# Fitting an antibody Fv to a Streptomyces Ig domain-containing protein

A tryptophan sits one residue from the end of the target chain, followed by a phenylalanine, giving the C-terminus a conspicuously aromatic tip. The target is an Ig domain-containing protein from an unclassified Streptomyces, possibly just one domain of it.

Target sequence: MFGDGTPPGGALSVANPGAQTCRFNQSCSIQVTASGGTAPLRLAASGLPFGLSIDPTTGRITGKPWQVGTLQVTATATDSTGASASTTFPLTVNWF

Starting Fv: VH: QVQLVQSGAEVKKPGSSVKVSCKASGGIFSNYAYSWVRQAPGQGLEWMGSIEPINDLTNYAQKFQGRVTITADESTSTAYMELSSLRSEDTAVYYCARFLSPAFIHWGQGTLVTVSS VL: DIQMTQSPSSVSASVGDRVTITCRASQGIDNLLNWYQQKPGKAPKLLIYAASRLQSGVPSRFSGSGSGTDFTLTISSLQPEDFATYYCQQLDIPVTFGQGTKVEIK

In silico complex, binder last:
Amino acid sequence: MFGDGTPPGGALSVANPGAQTCRFNQSCSIQVTASGGTAPLRLAASGLPFGLSIDPTTGRITGKPWQVGTLQVTATATDSTGASASTTFPLTVNWF
Amino acid sequence: QVQLVQSGAEVKKPGSSVKVSCKASGGIFSNYAYSWVRQAPGQGLEWMGSIEPINDLTNYAQKFQGRVTITADESTSTAYMELSSLRSEDTAVYYCARFLSPAFIHWGQGTLVTVSS
Amino acid sequence: DIQMTQSPSSVSASVGDRVTITCRASQGIDNLLNWYQQKPGKAPKLLIYAASRLQSGVPSRFSGSGSGTDFTLTISSLQPEDFATYYCQQLDIPVTFGQGTKVEIK
């Protein structure tokens, strides 16, 4: 068998964006990038501060955070077959 | 279930210092900011300052600048407020409060500090 | 510094009354305004955050409105447990509270 059923684009993965920093009540943008798997991909995030949300299609996290401190954000990609991959990164929101 | 438990009441003489502790449970200590707010008898709430333990950054109300020191110890999950050169008008209940999106959701029980000669 | 001015300083009301408390900021703070309730001998308790959002566990008779500089806390039908002092708060550094509004019987 010559890899019949080999997923296009390789194994599903989510790139870790590293430690991220935003400022309380200021516009913030973080790109989460997924690759591999079987399109279409959808992105979700957990652990985001109040005021931030992720666009499930683009993987862009945007908004004005209304929480201060360091949060552990987990970004999860899910592909059309139901496969998933995750990465976790720290997001620090400075009050001042 | 988050709790902020403060140290007990203190009676102090003018010119001395007081250090009040605030032990946090629930959540990861350094993920939050901690504030100190006092209330003199019959009066309103007065913010004294705040600390971000992850950065060890502090900010103080100008009224207390030079007399207040706010610190945090992650290993014990405890924030501290020390007020020096005490005067009778520093008699108040001192509260710690934890900043959680975007408000002071969790408060300690308060610590009465009485300054009398 | 942003000064917060509450009105009235006190209100005398009966159970079932509609009570309105206002808070004015000396400069614009968008909707980043919180309301707290405090009973004697107790720590403040969060009621409303971000001007209009009800904190979990707070009865729906409490509501908040406003943005910019003018904000309102409303108790639609006052209950016996609502006799307390209410404070508004803004979160720019330095943090400031309104002077408080005491809601009392009659």
């Amino acid at each position: 068998m010559f890899g019949d059923g080999t997923p296009p684009g390789g194994a599903l993965s989510v790139a870790n964006p590293g430690a991220q920093t935003c400022r309380f009540n200021q516009s913030c943008s973080i790109q989460v990038t997924a690759s591999g798997g079987t399109a279409p991909l959808r992105l979700a995030a957990s652990g985001l501060p109040f005021g931030l949300s992720i666009d499930p299609t683009t993987g862009r996290i945007t908004g004005k955070p209304w929480q201060v401190g360091t949060l552990q954000v987990t970004a999860t990609a899910t592909d059309s077959t139901g496969a998933s991959a995750s990465t976790t990164f720290p997001l620090t929101v400075n009050w001042f | 279930q988050v709790q902020l438990v403060q140290s007990g009441a203190e009676v102090k003489k003018p010119g001395s210092s007081v250090k009040v502790s605030c032990k946090a449970s629930g959540g990861i200590f350094s993920n939050y900011a901690y504030s100190w707010v006092r209330q003199a008898p019959g009066q309103g709430l007065e913010w004294m300052g705040s600390i971000e333990p992850i950065n060890d950054l502090t900010n103080y109300a100008q009224k207390f600048q030079g007399r207040v020191t706010i610190t945090a110890d992650e290993s014990t999950s405890t924030a501290y407020m020390e007020l020096s050169s005490l005067r009778s008008e520093d008699t108040a209940v001192y509260y710690c409060a934890r900043f959680l999106s975007p408000a002071f959701i969790h408060w300690g029980q308060g610590t009465l500090v009485t300054v009398s000669s | 510094d942003i000064q917060m001015t509450q009105s009235p300083s006190s209100v005398s009301a009966s159970v079932g009354d509609r009570v309105t408390i206002t808070c004015r900021a000396s400069q614009g703070i968008d909707n980043l305004l919180n309301w707290y309730q405090q009973k004697p001998g107790k720590a403040p308790k969060l009621l409303i955050y971000a001007a209009s959002r009800l904190q979990s566990g707070v009865p729906s008779r409490f509501s908040g409105s406003g943005s910019g500089t003018d904000f309102t806390l409303t108790i639609s039908s006052l209950q016996p447990e609502d006799f307390a002092t209410y404070y508004c708060q803004q979160l720019d550094i330095p943090v400031t509270f309104g002077q408080g509004t005491k809601v009392e019987i009659k």

None of these antibodies was made or assayed; structures and outcomes alike are predictions. H: and L: mark the binder's heavy and light chains, target residues have no prefix, and numbering is sequential along each chain.

## H:leucine 57 to lysine

Lysine at H:57, in CDR-H2, was predicted to strengthen binding and was carried forward. The starting Fv could not be placed reliably, whereas the mutant settled with H:Lys57 against Phe96, despite the like charge of nearby Arg23. Lysine's methylenes can cover a ring while its amine stays solvated, which may have suited this spot.

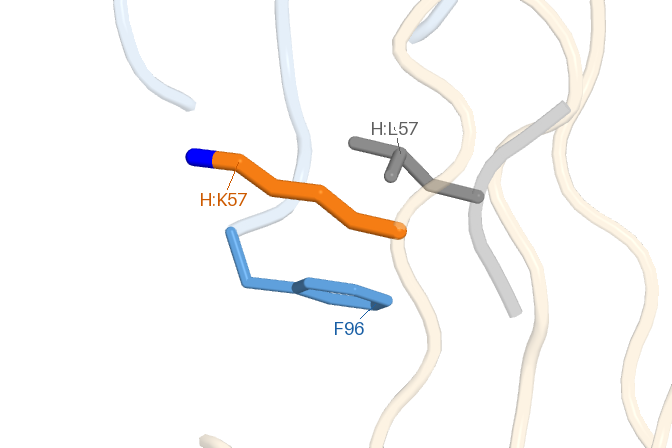
H:leucine 57 to lysine beside Phe96, with the old side chain gray, the new one orange and the target blue. In every panel, a dashed line is a polar contact in that particular model; the text follows the consensus of the predictions, so the two can differ.

## H:serine 50 to aspartate, L:leucine 32 to histidine

The mutant with H:Asp50 and L:His32 scored far below the best design so far and had no dependable pose. H:Ser50 had touched Trp95 and Phe96, while L:Leu32, in CDR-L1, had lain against Phe24, Asn25 and Trp66. Both substitutions brought more polarity to aromatic surfaces, and either could have been responsible.

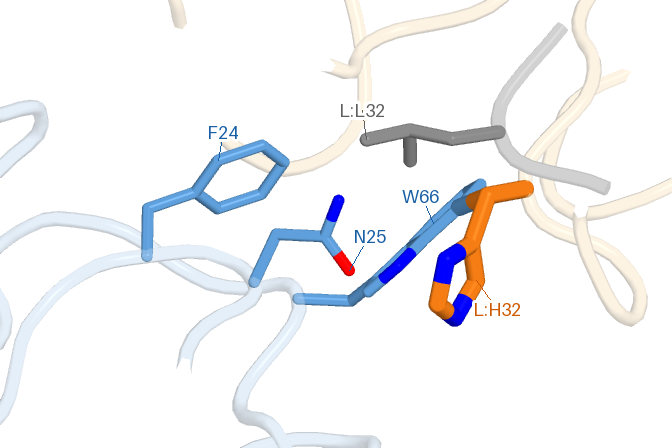
L:leucine 32 to histidine, with Phe24, Asn25 and Trp66.

## H:asparagine 59 to tyrosine, H:phenylalanine 99 to lysine

With H:Tyr59 and H:Lys99, predicted affinity decreased sharply, and the binding mode became uncertain. H:Phe99 of CDR-H3 had nestled among Phe24, Val68 and Trp95, where burying a charge would probably be costly. Tyrosine may also have crowded Phe96, which H:Asn59 had touched.

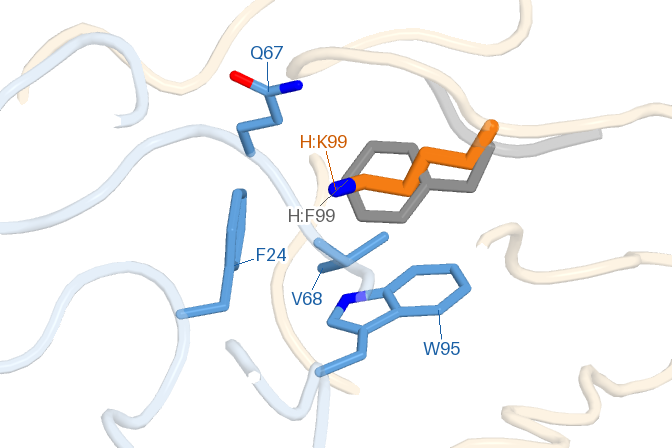
H:phenylalanine 99 to lysine, superposed on the earlier pose, with Phe24, Gln67, Val68 and Trp95.

## H:proline 102 to tyrosine, L:asparagine 31 to methionine

H:Tyr102 and L:Met31 improved the modelled interface, and both were kept. In CDR-H3, H:Pro102 had rested on Phe24 and Trp66; tyrosine met Trp66 and Gln67, hydrogen-bonding to the latter. L:Met31 reached Phe50, while L:Asp30 took over the asparagine's contact with Trp66. H:Ser101 gained a main-chain hydrogen bond with Val68, although H:Phe99 left Phe24. The benefit could not be assigned to either substitution alone.

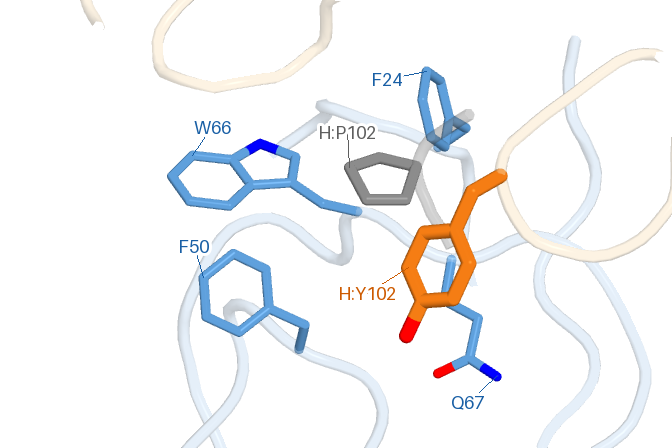
H:proline 102 to tyrosine, with Phe24, Phe50, Trp66 and Gln67.

## H:alanine 103 to glycine, H:phenylalanine 104 to arginine

H:Gly103 with H:Arg104 left predicted affinity about the same, and the pair was not adopted. H:Phe104 had touched Trp95, but neither new CDR-H3 residue engaged the target consistently. The recently gained hydrogen bonds to Gln67 and Val68 and the Phe50 contact also disappeared, suggesting that they were dispensable.

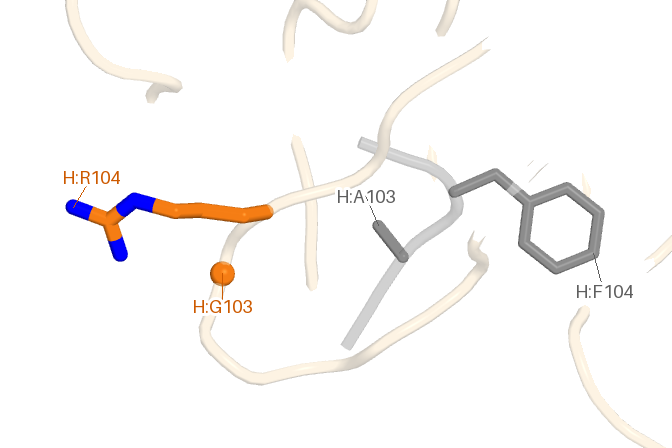
H:alanine 103 to glycine and H:phenylalanine 104 to arginine, with the old binder superposed on the new pose and no target residue close enough to draw.

## H:glutamate 52 to methionine, H:lysine 57 to tyrosine

The mutant carrying H:Met52 and H:Tyr57 scored about level with the best design so far, which stood. H:Glu52, in CDR-H2, had lain along Asn94, Trp95 and Phe96, hydrogen-bonding to the backbone of the last two. Methionine kept the packing and added Val68, while tyrosine stayed on Phe96. New hydrogen bonds from H:Asn31 to Thr70 and H:Asn55 to Asn94 may have offset those lost at H:52 and H:102.

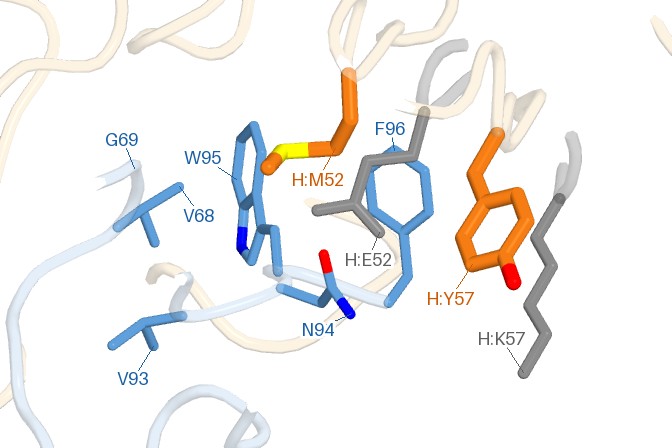
H:glutamate 52 to methionine and H:lysine 57 to tyrosine, with Val68, Asn94, Trp95 and Phe96.

## H:serine 50 to glutamine, H:tyrosine 102 to arginine

Combining H:Gln50 and H:Arg102 was predicted to weaken binding greatly, leaving no trustworthy pose. Arginine replaced a ring that had contacted Trp66 and Gln67, and glutamine needed more room than serine beside Trp95 and Phe96. Together with the aspartate result, this hinted that H:50 should stay small, though neither substitution there was isolated.

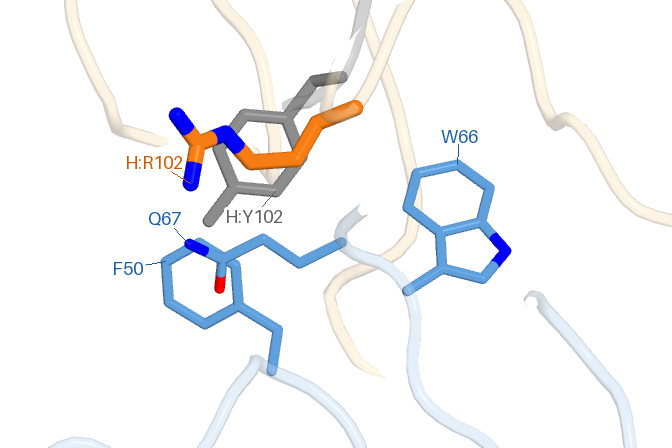
H:tyrosine 102 to arginine, with Phe50, Trp66 and Gln67.

## H:glutamate 52 to asparagine, H:phenylalanine 104 to tyrosine

The mutant with H:Asn52 and H:Tyr104 underperformed in silico. Tyrosine preserved the phenylalanine's contact with Trp95, but asparagine retained only Phe96 and made neither of glutamate's backbone hydrogen bonds. H:Ser50 also lost Trp95. The shorter side chain at H:52 probably could not span the target's terminal residues.

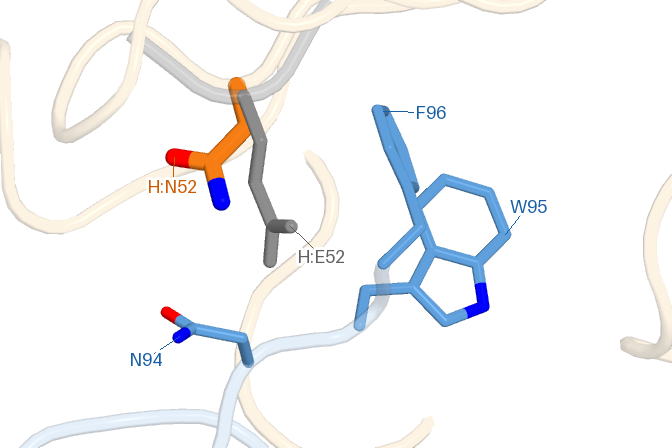
H:glutamate 52 to asparagine, with Asn94, Trp95 and Phe96.

## H:glutamate 52 to isoleucine, H:tyrosine 102 to proline

Introducing H:Ile52 while restoring H:Pro102 decreased predicted affinity. Proline traded Trp66 and Gln67 for Phe24, and isoleucine, like asparagine, reached only Phe96. Since the methionine mutant had held level, length and flexibility at H:52 seemed more useful than hydrophobicity alone.

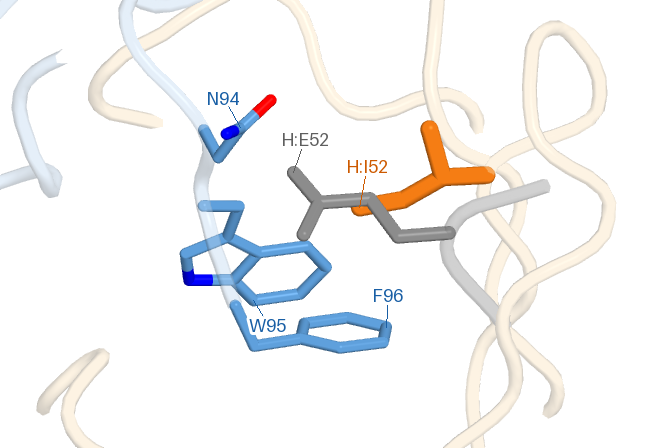
H:glutamate 52 to isoleucine, with Asn94, Trp95 and Phe96.

## H:tyrosine 102 to proline, H:phenylalanine 104 to arginine

Pairing H:Pro102 with H:Arg104 increased predicted affinity greatly, and this became the best design so far. Proline sat on Phe24 and Trp66, and arginine gave up the phenylalanine's Trp95 contact while replacing tyrosine as a hydrogen-bond partner for Gln67. H:Phe99 regained Phe24, and H:Asn31 of CDR-H1 touched Gly69 and bonded to the Thr70 backbone. L:Met31 left Phe50.

Each substitution had appeared before with another partner and brought no gain, so the benefit probably depended on how the whole CDR-H3 loop was seated.

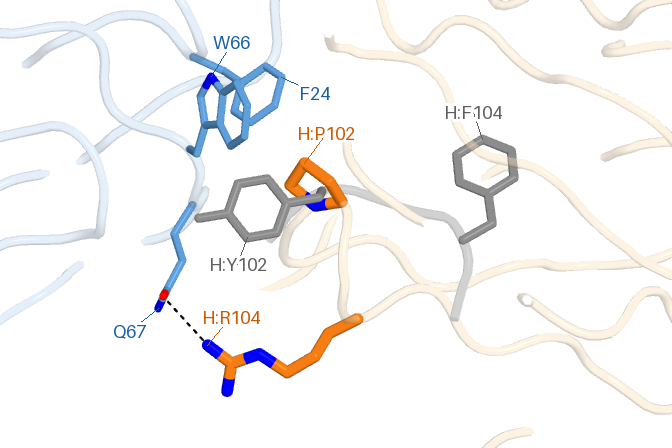
H:tyrosine 102 to proline and H:phenylalanine 104 to arginine, with the old binder superposed on the new pose beside Phe24, Trp66 and Gln67.

## H:phenylalanine 99 to tyrosine

With tyrosine at H:99, the modelled interface deteriorated severely. The ring still met Phe24, Val68 and Trp95, but H:Asn31 lost Gly69 and Thr70. A single added hydroxyl was responsible, perhaps because it was hard to bury in this nonpolar pocket and shifted the heavy chain.

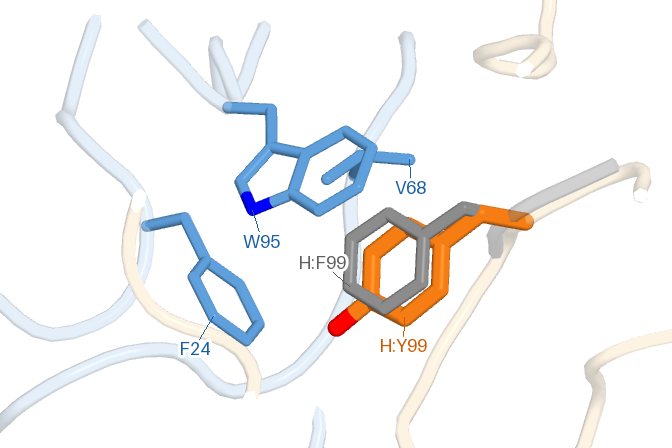
H:phenylalanine 99 to tyrosine, with Phe24, Val68 and Trp95.

## H:alanine 33 to valine, H:proline 102 to valine

The mutant with valines at H:33 and H:102 scored below the best design so far. H:Val102 kept proline's contacts, adding Phe50 and a main-chain bond with Trp66. H:Val33 touched Trp95 as alanine had, but H:Phe99 lost Trp95, H:Ser50 lost Phe96 and H:Leu100 lost Gln67. The extra bulk in CDR-H1 may have pushed neighbours off the aromatic tip.

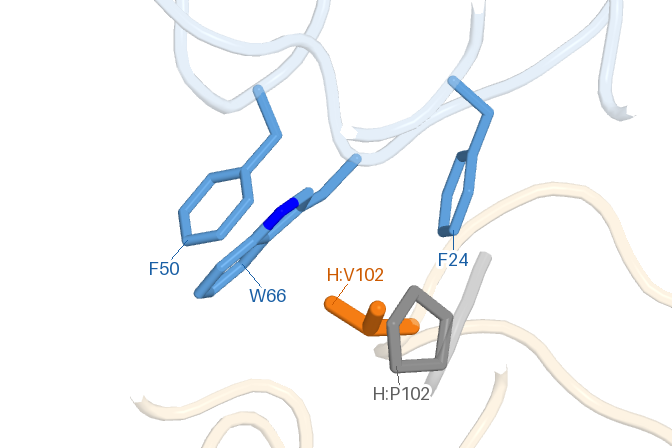
H:proline 102 to valine, with Phe24, Phe50 and Trp66.

## H:arginine 104 to glutamine

Glutamine at H:104 left predicted binding essentially unchanged, and arginine stayed. The hydrogen bond to Gln67 vanished with no lasting contact in its place. That bond and the positive charge therefore seemed to explain little of the earlier gain; removing phenylalanine alongside H:Pro102 may have mattered more.

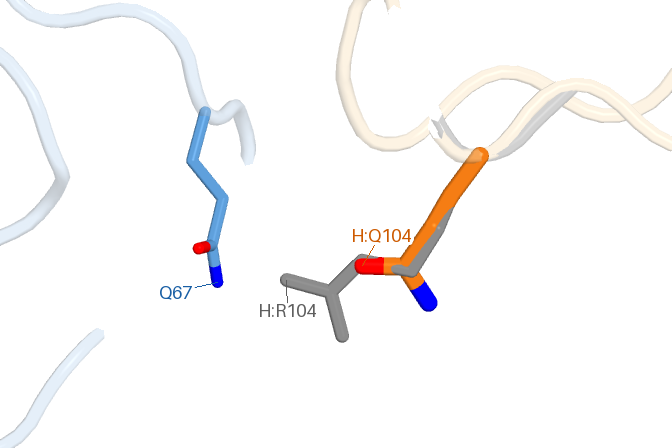
H:arginine 104 to glutamine, with Gln67.

## H:lysine 57 to arginine, H:serine 101 to proline

The mutant with H:Arg57 and H:Pro101 underperformed by a wide margin in silico. Arginine remained on Phe96 and added a bond to its backbone, while proline touched Gln67 as serine had. However, H:Leu100 lost both Gln67 and its main-chain hydrogen bond with Val68, and H:Asn31 left Gly69. Proline plausibly bent CDR-H3 away from that backbone pairing.

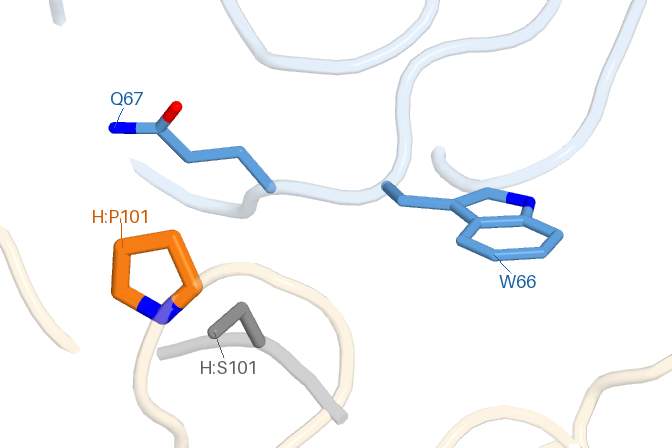
H:serine 101 to proline, with Trp66 and Gln67.

## H:asparagine 59 to serine, H:leucine 100 to proline

H:Ser59 with H:Pro100 was predicted to weaken binding. Serine preserved the Phe96 contact. Proline, which has no amide hydrogen, lacked leucine's main-chain bond with Val68 and lay against Phe24, Val68 and Trp95. H:Phe99 lost the first two of these, as though partly displaced from its pocket.

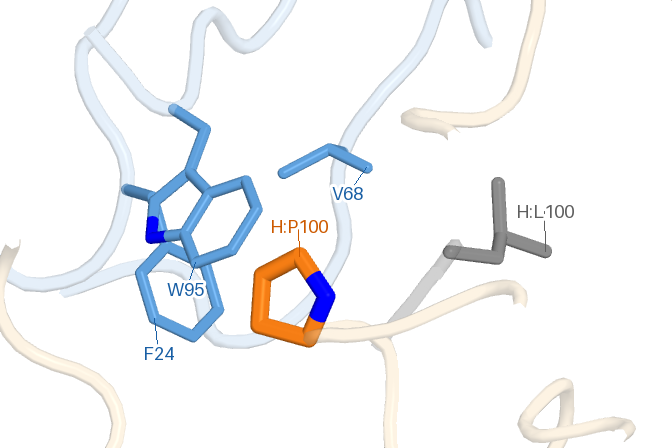
H:leucine 100 to proline, with the old binder superposed on the new pose beside Phe24, Val68 and Trp95.

## The final design and what the target wants

The best design overall came from restoring H:Pro102 alongside H:Arg104, and it scored far above the start, with a confidently predicted interface. Its net substitutions were H:leucine 57 to lysine, H:phenylalanine 104 to arginine and L:asparagine 31 to methionine.

Final Fv: VH: QVQLVQSGAEVKKPGSSVKVSCKASGGIFSNYAYSWVRQAPGQGLEWMGSIEPINDKTNYAQKFQGRVTITADESTSTAYMELSSLRSEDTAVYYCARFLSPARIHWGQGTLVTVSS VL: DIQMTQSPSSVSASVGDRVTITCRASQGIDMLLNWYQQKPGKAPKLLIYAASRLQSGVPSRFSGSGSGTDFTLTISSLQPEDFATYYCQQLDIPVTFGQGTKVEIK

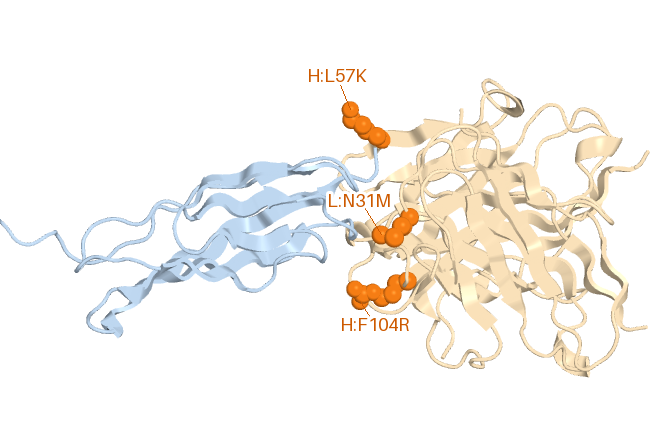
The final complex, with the target pale blue, the binder pale orange and side chains that differ from the start as orange spheres.

The predictions favored enclosing Trp95 and Phe96, with small residues at H:33 and H:50, a long one at H:52 such as the backbone-bonding glutamate, and lysine over leucine at H:57. L:Ile93 and L:Val95 added nonpolar cover. They also favored phenylalanine at H:99 among Phe24, Val68 and Trp95, a backbone at H:100 free to pair with Val68, and H:Pro102 and L:Leu32 against Phe24 and Trp66. With that proline present, arginine or glutamine served about equally at H:104.

The clearest thing to avoid in the models was a hydroxyl on the H:99 ring. Paired substitutions argued more tentatively against charge at H:99, polarity at L:32, bulk at H:33 or H:50, shorter side chains at H:52, and proline at H:100 or H:101.